Substitutions in a minibinder against the Campylobacter ferric uptake regulation protein

The surface this binder covers on the Campylobacter ferric uptake regulation protein combines one face of a helix near the N-terminus with neighbouring loops and short stretches of other helices. It contains a patch of phenylalanines and leucines, bordered by polar side chains and exposed backbone. The 84-residue minibinder meets it mainly with its second and third helices.

Target sequence: MENFERFYQHLSSFMSEFNHKNSHLKENILSILYRSQTHLSAQDIQTEFSKIHAQNISLPTIYALLNFLDECRLCNTYDDGGIKKYELNLKAHHDHLICEKCGKVVEFHDEDIEQRQELICKEKNFEAVAHTMVLYGVCADCQKTNG

Starting binder sequence: MSEREKQILKEIKELIKEIKKFRKRVKKGEASAKEQKEQLELFMKLFFQLMAKAFKGGPELRKAVRELQHTYVALEQVVDAVNQ

Co-folded model of the target and the binder:
Amino acid sequence: MENFERFYQHLSSFMSEFNHKNSHLKENILSILYRSQTHLSAQDIQTEFSKIHAQNISLPTIYALLNFLDECRLCNTYDDGGIKKYELNLKAHHDHLICEKCGKVVEFHDEDIEQRQELICKEKNFEAVAHTMVLYGVCADCQKTNG
Amino acid sequence: MSEREKQILKEIKELIKEIKKFRKRVKKGEASAKEQKEQLELFMKLFFQLMAKAFKGGPELRKAVRELQHTYVALEQVVDAVNQ
């Protein structure tokens, strides 16, 4: 897990500059956010933390970290049906398949798509900075139940 | 925007250019695995230093920091791909 270790090393140093003390709890919350393949609510993080660490953590503790990350522009926030969800800005980018029926998110990375996107940018004299690609559909499970 | 903010913006744009230049070298196979690790570490460090300088900056600085974030992540993806 070299990429997360690199990220956390520098983030923890940065957080110390702004009087946010580092802790095992914060590292564990950040690990959950970093490894997640989907946007997470504070409740999702709390649930996942309890599963992984067999330990309860309060929502205020989670929100304190999330609010700091948002202030620093280190996470993106989204409104999903009135529920605020979070994603770290400095994790490896993947494209998304989203099921319109159940909301299942499947991340993917495809070298041929990446190469084609780069070629298009080159052909148009664009220097690519970033991309986001989301494909909406119906997952295999939802196809079986509703046709 | 202030002269301080203009200087920070210039530094961010320069770092973006350096990261993109290094990414091209990695794609061409012109950087060893050791150099890739060292450069990723340096670029992450410089990113956080500039983010601290740009903290609570105006909309142009916020946009530039976001571009820098995306540029760094794109380099990480290239490095991950070439070392599989």

All structures and binding effects here are predicted by computation rather than measured at the bench. Each variant carries a substitution in the binder and is compared with the template, meaning the best design up to that point.

R62E reverses a charge on helix 3, where the binder's Arg62 lies against the similarly charged target Arg73. The variant ranks about level with the template, which stays. Glu62 forms a salt bridge with that arginine, while binder Val73 loses contact with target Ala92. An exposed ion pair may gain little over leaving both charges in water.

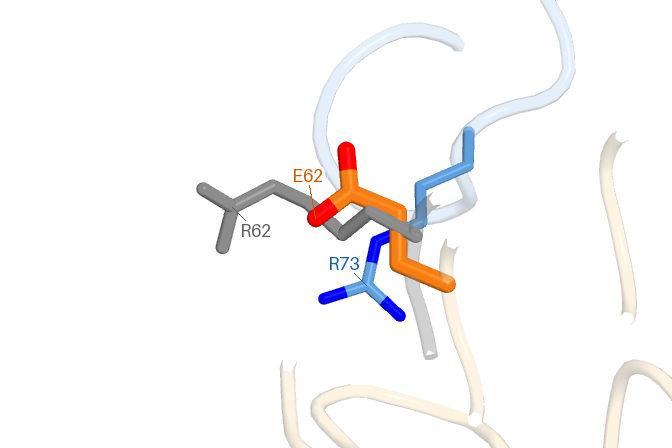
R62E beside target Arg73, with the old side chain in gray, the new one in orange and the target in blue. Here and below, any dashes link polar atoms that lie close in one sampled model; the discussion ignores those that don't recur across predictions.

Further along helix 3, E76Q neutralizes a glutamate that touches target Asn3 and pairs with target Arg6. Predicted binding hardly changes, and the substitution is left out. Gln76 contacts target Ala92 and hydrogen bonds to its backbone, and binder His70 bonds to the backbone of target Val129. These gains may offset the missing salt bridge and some lost packing against target Arg6 and Arg73.

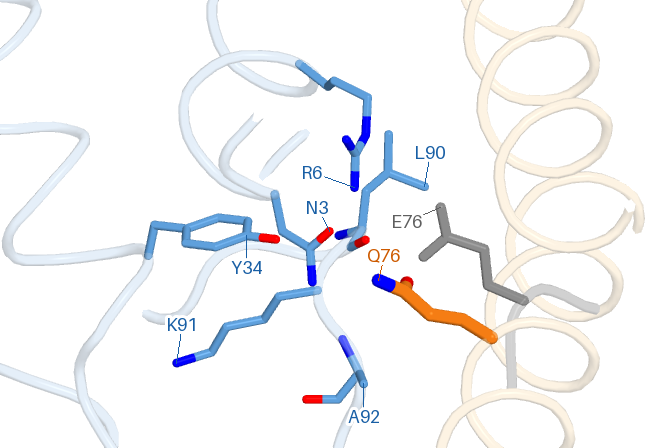
E76Q among target Asn3, Arg6, Tyr34, Leu90, Lys91 and Ala92.

F48Y adds a hydroxyl to a helix 2 ring surrounded by target Phe7, His10, Leu11, Phe14, Leu74 and Leu90. This variant underperforms in silico. It has no reliable modelled pose, so its contacts are unknown, but burying a polar group among so many hydrophobic side chains is probably costly.

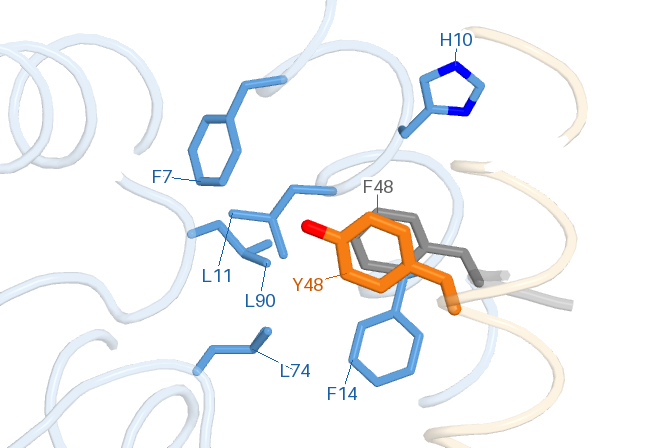
F48Y with target Phe7, His10, Leu11, Phe14, Leu74 and Leu90.

E41K puts a positive charge on helix 2, replacing a glutamate that only grazes target Arg6, Gln9 and His10. The result is a poorer predicted binder, and it cannot be placed on the target with confidence. Repulsion between the lysine and target Arg6 is a plausible cause.

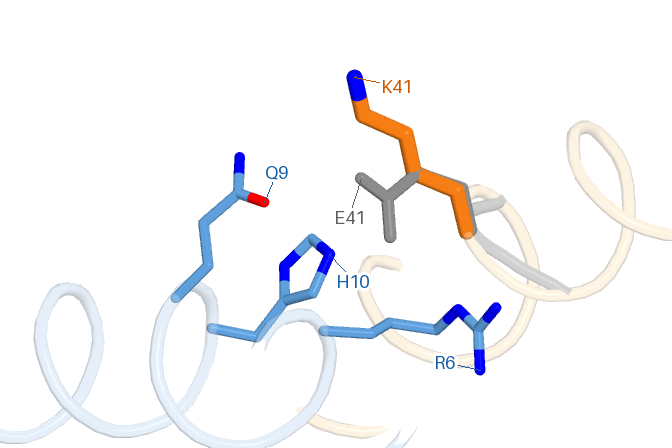
E41K, overlaid on the template's pose, near target Arg6, Gln9 and His10.

Near the end of helix 2, A52Y enlarges a small side chain that rests on target Phe14 and Phe18. It outperforms the template in silico and takes its place. Tyr52 keeps both contacts and also reaches target Glu17. The ring likely covers more of the two phenylalanines than a methyl group can, with a hydroxyl suited to the patch's polar edge.

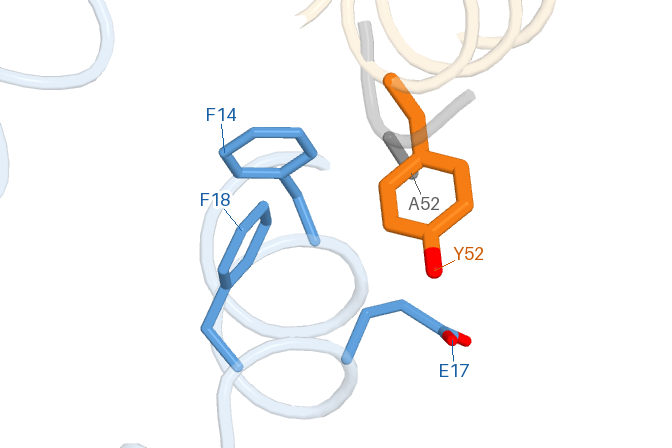
A52Y with target Phe14, Glu17 and Phe18.

R62E is now applied to the template carrying Tyr52, where binder Arg62 still sits against target Arg73. The ranking is essentially unchanged, so arginine stays. The salt bridge forms again, this time with no contact lost elsewhere, which supports the idea that this pairing is worth little.

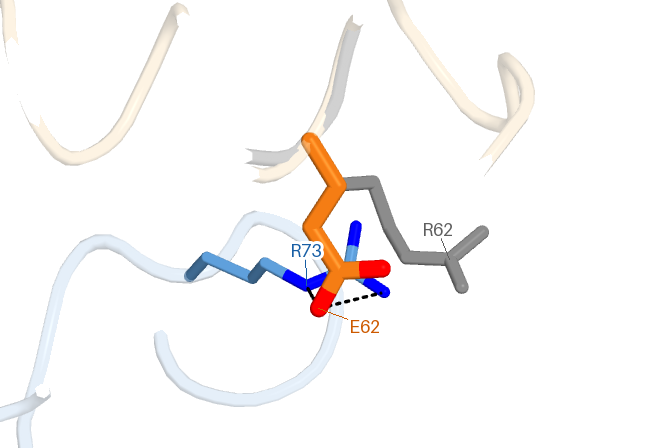
R62E next to target Arg73, with the old binder superimposed on the new pose.

Q69I replaces a helix 3 glutamine that lies against target Asn89 and Leu90 and hydrogen bonds to the backbone of target Arg73. The variant ranks lower. Ile69 keeps the packing but cannot make the bond, and several other contacts shift, with binder Leu40 and Met44 both leaving target Arg6. An amide probably serves this site better because it can satisfy polar backbone groups.

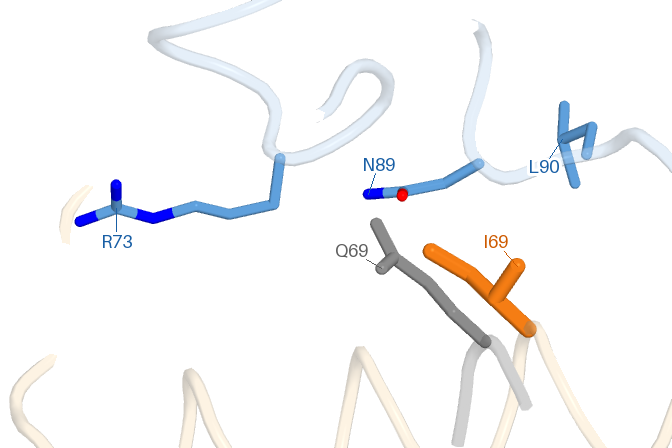
Q69I with target Arg73, Asn89 and Leu90.

E41G removes the side chain of binder Glu41, which in the current template makes a salt bridge with target Arg6 and a hydrogen bond to target His10. This is a far poorer predicted binder, with no dependable pose. Losing the acidic group may be compounded by glycine's tendency to destabilize helices.

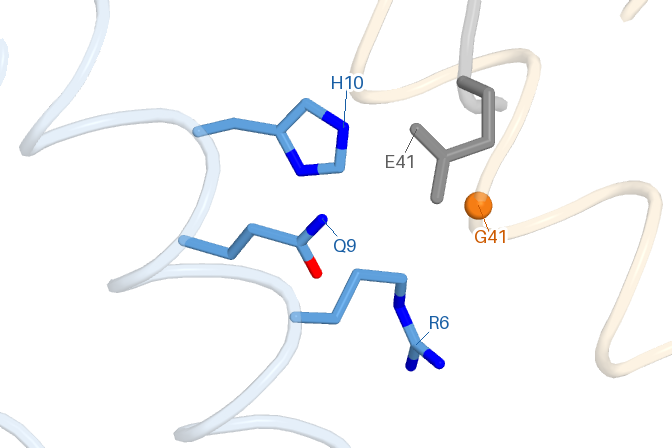
E41G near target Arg6, Gln9 and His10.

On helix 3, Q77L changes a residue that touches target Ala92 and hydrogen bonds to both target His109 and the backbone of target His93. It underperforms the template in silico. Leu77 contacts target Ala92 and His109 but makes neither bond, suggesting that hydrophobic contact cannot replace the polar links here.

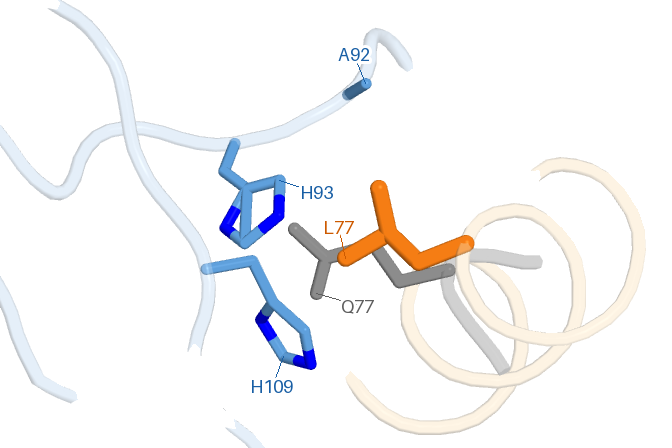
Q77L with target Ala92, His93 and His109.

F55R falls in the loop between helices 2 and 3, where the phenylalanine leans on target Phe18, Glu71 and Cys72. The variant ranks far lower, and its placement is uncertain. Although a target glutamate is nearby, a flexible, charged side chain is probably a poor substitute for a ring against target Phe18.

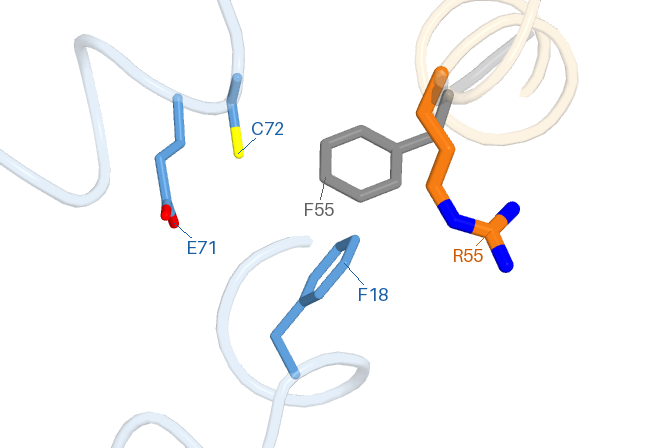
F55R, overlaid on the template's pose, with target Phe18, Glu71 and Cys72.

Y72F takes the hydroxyl off a helix 3 tyrosine that makes only glancing contact with target Arg6 and Leu90. It underperforms by a wide margin in silico and yields no trustworthy pose. The tyrosine's sparse contacts do not explain so large an effect.

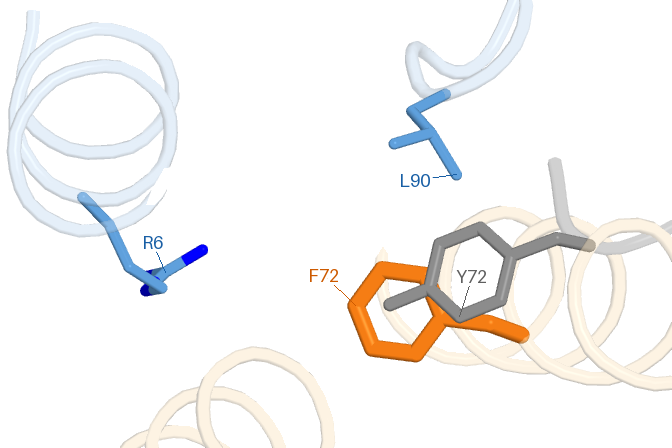
Y72F beside target Arg6 and Leu90.

E41D shortens by one carbon the binder glutamate that pairs with target Arg6 and bonds to target His10. The variant is a better predicted binder and becomes the template, now E41D/A52Y. Asp41 keeps the hydrogen bond and gives up the arginine contact, so that salt bridge appears dispensable. A shorter acid may hold the histidine with less loss of side-chain freedom.

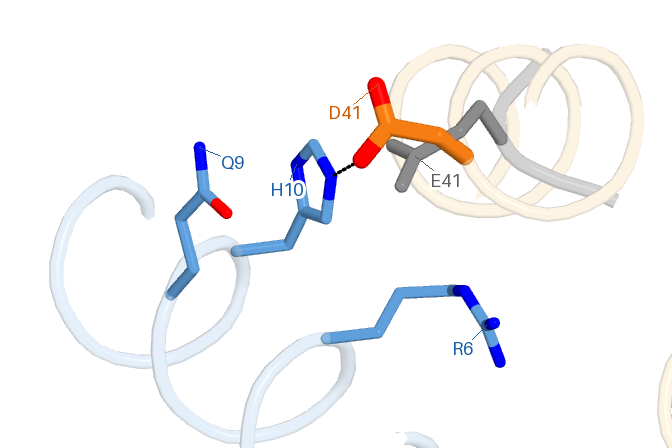
E41D with target Arg6, Gln9 and His10.

M51H introduces an imidazole on helix 2, where methionine contacts target Phe14 and Leu74. It ranks higher and is carried forward. His51 keeps both contacts, adds target Arg73 and hydrogen bonds to the backbone of target Cys72. The gain could come from these additions or from a less flexible side chain, and this comparison cannot separate the two.

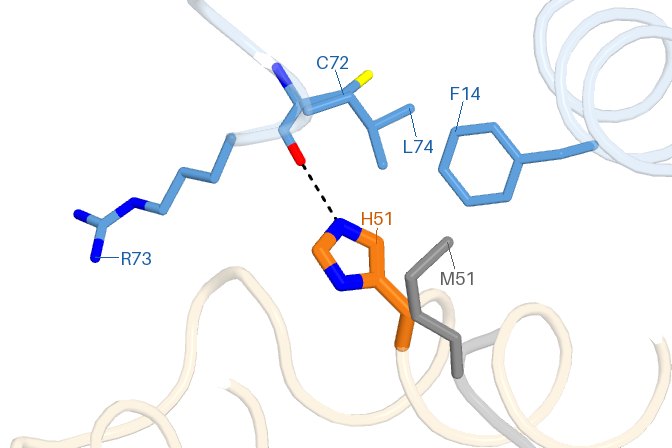
M51H among target Phe14, Cys72, Arg73 and Leu74.

Y72W puts a larger ring in place of binder Tyr72, which still only brushes target Arg6 and Leu90. The template outperforms this variant in silico. Trp72 settles against target Arg6, the backbone of binder Asp41 gains a bond to target His10, and binder Gln77 loses target Ala92. Since phenylalanine also ranks lower, tyrosine's hydroxyl may matter, though the contacts do not show how.

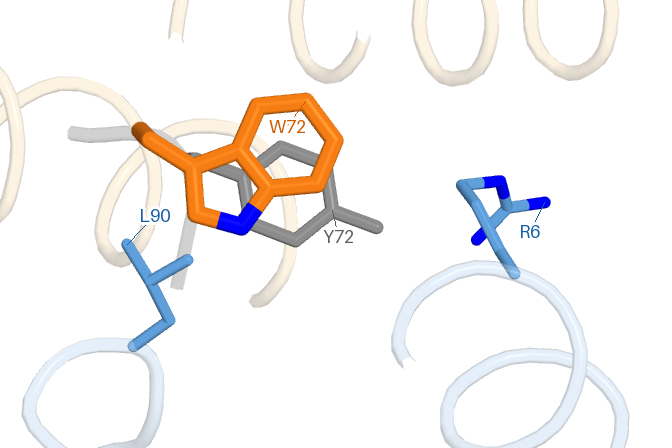
Y72W beside target Arg6 and Leu90.

H70Y exchanges rings at a helix 3 position that scarcely reaches target Val129 and Ala130. The two designs are comparable predicted binders, and histidine is retained. Tyr70 is just as loosely engaged, so the position probably lies too far out to contribute much.

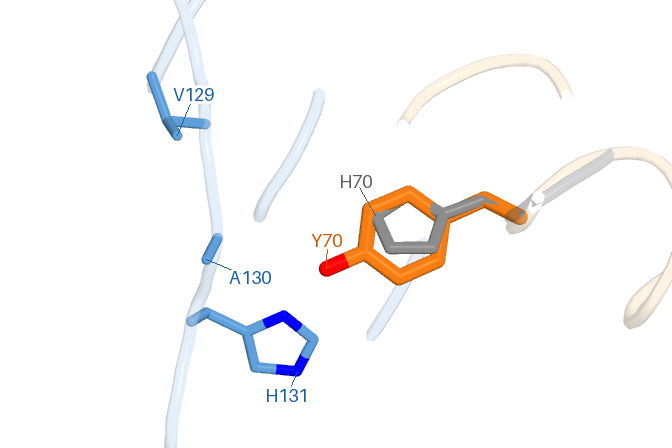
H70Y near target Val129, Ala130 and His131, with the old binder superimposed on the new pose.

H51L replaces the binder histidine that contacts target Phe14, Arg73 and Leu74 and bonds to the backbone of target Cys72. It ranks about the same, leaving the template unchanged. Leu51 touches only target Phe14 and Leu74, while binder Met44 picks up target Leu90 and binder Glu76 bonds to the backbone of target Ala92. The histidine's hydrogen bond thus seems optional. Either these new contacts compensate, or both residues benefit from being more compact than methionine.

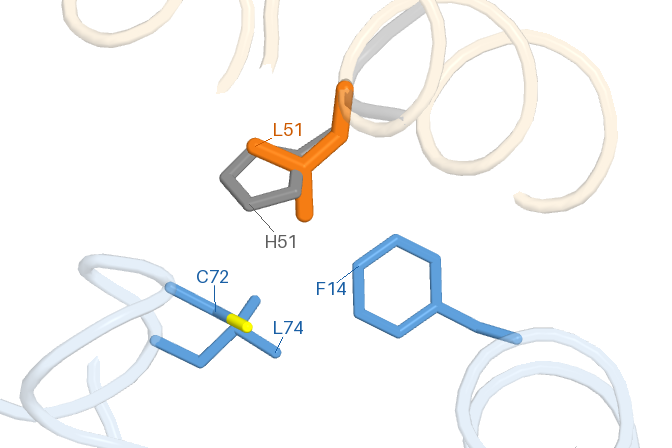
H51L with target Phe14, Cys72 and Leu74, the old binder superimposed on the new pose.

E76S cuts back the binder glutamate that touches target Asn3 and forms a salt bridge with target Arg6. A poorer predicted binder results. Ser76 only skims target Ala92, and binder Gln69 loses contact with target Leu90. Because neutral glutamine is tolerated in the starting design, lost reach is a likelier cause than lost charge.

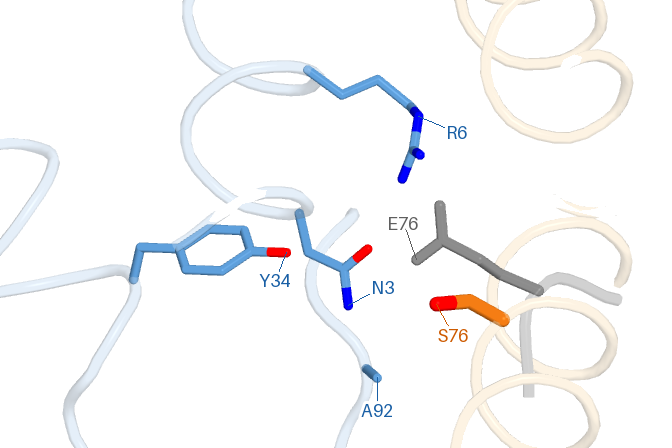
E76S with target Asn3, Arg6, Tyr34 and Ala92.

F48M substitutes a flexible hydrophobic chain for the binder ring that now contacts target His10, Leu11, Phe14, Leu74 and Leu90. The variant ranks far below the template. Met48 touches target Phe7, His10 and Leu11 but misses the other three. The broad phenyl ring seems to span the target's first helix and its loop leucines in a way methionine cannot.

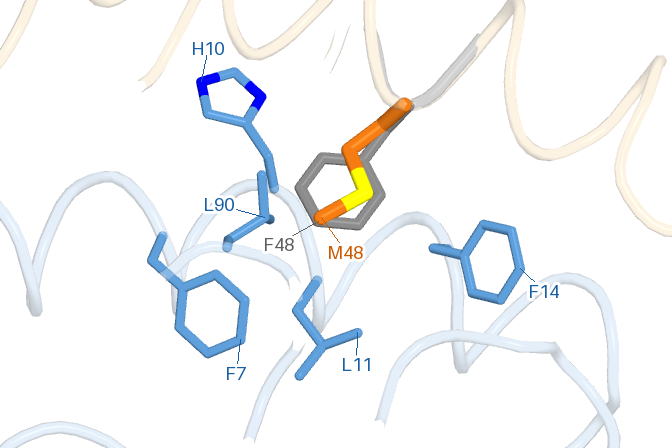
F48M among target Phe7, His10, Leu11, Phe14 and Leu90.

F55Y adds a hydroxyl to the binder's loop phenylalanine, which rests on target Phe18 and Cys72 and bonds through its own backbone to target Arg73. Predicted binding stays about level, and the substitution is not kept. Tyr55 preserves all three interactions, although binder Gln69 loses a bond to the backbone of target Asn89. This site apparently accepts either ring.

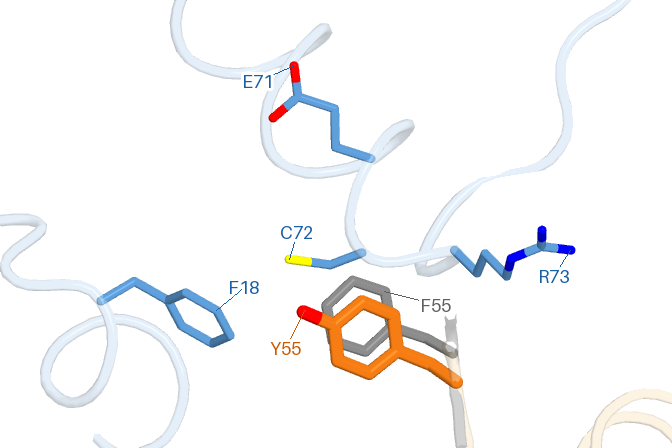
F55Y with target Phe18, Glu71, Cys72 and Arg73.

The best design overall is E41D/M51H/A52Y, a far better predicted binder than the starting sequence, with a confidently modelled interface.

Final binder sequence: MSEREKQILKEIKELIKEIKKFRKRVKKGEASAKEQKEQLDLFMKLFFQLHYKAFKGGPELRKAVRELQHTYVALEQVVDAVNQ

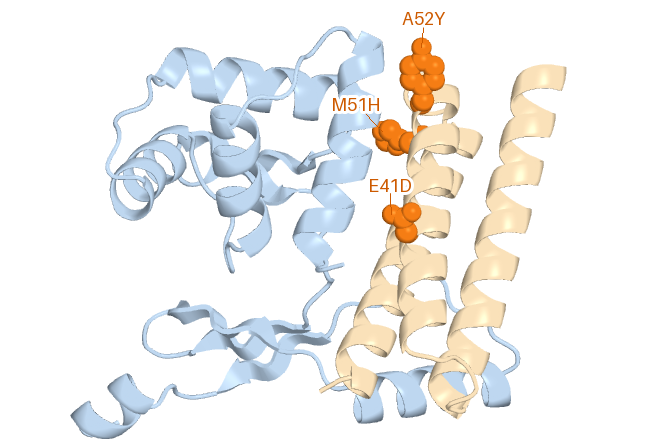
The whole final complex, with the target in pale blue, the binder in pale orange and the side chains that differ from the start as orange spheres.

The predictions favor a binder that covers the target's hydrophobic patch with rings. Binder Phe48 is central, spanning target Leu11, Phe14, Leu74 and Leu90, and neither tyrosine nor methionine matches it. Around it, the binder does best with tyrosine at 52 over target Phe14 and Phe18, phenylalanine or tyrosine at 55, and a compact histidine or leucine at 51.

At the border, the predictions favor polar side chains of suitable length: on the binder, aspartate at 41 for target His10, glutamines at 69 and 77 for the target's loop backbone, and glutamate or glutamine at 76. Binder Tyr72 is worth preserving even though its role is unexplained, whereas the charge at 62 and the choice of histidine or tyrosine at 70 make little computed difference. On the same evidence, the binder should avoid lysine or glycine at 41, arginine at 55, serine at 76, and aliphatic replacements for either glutamine.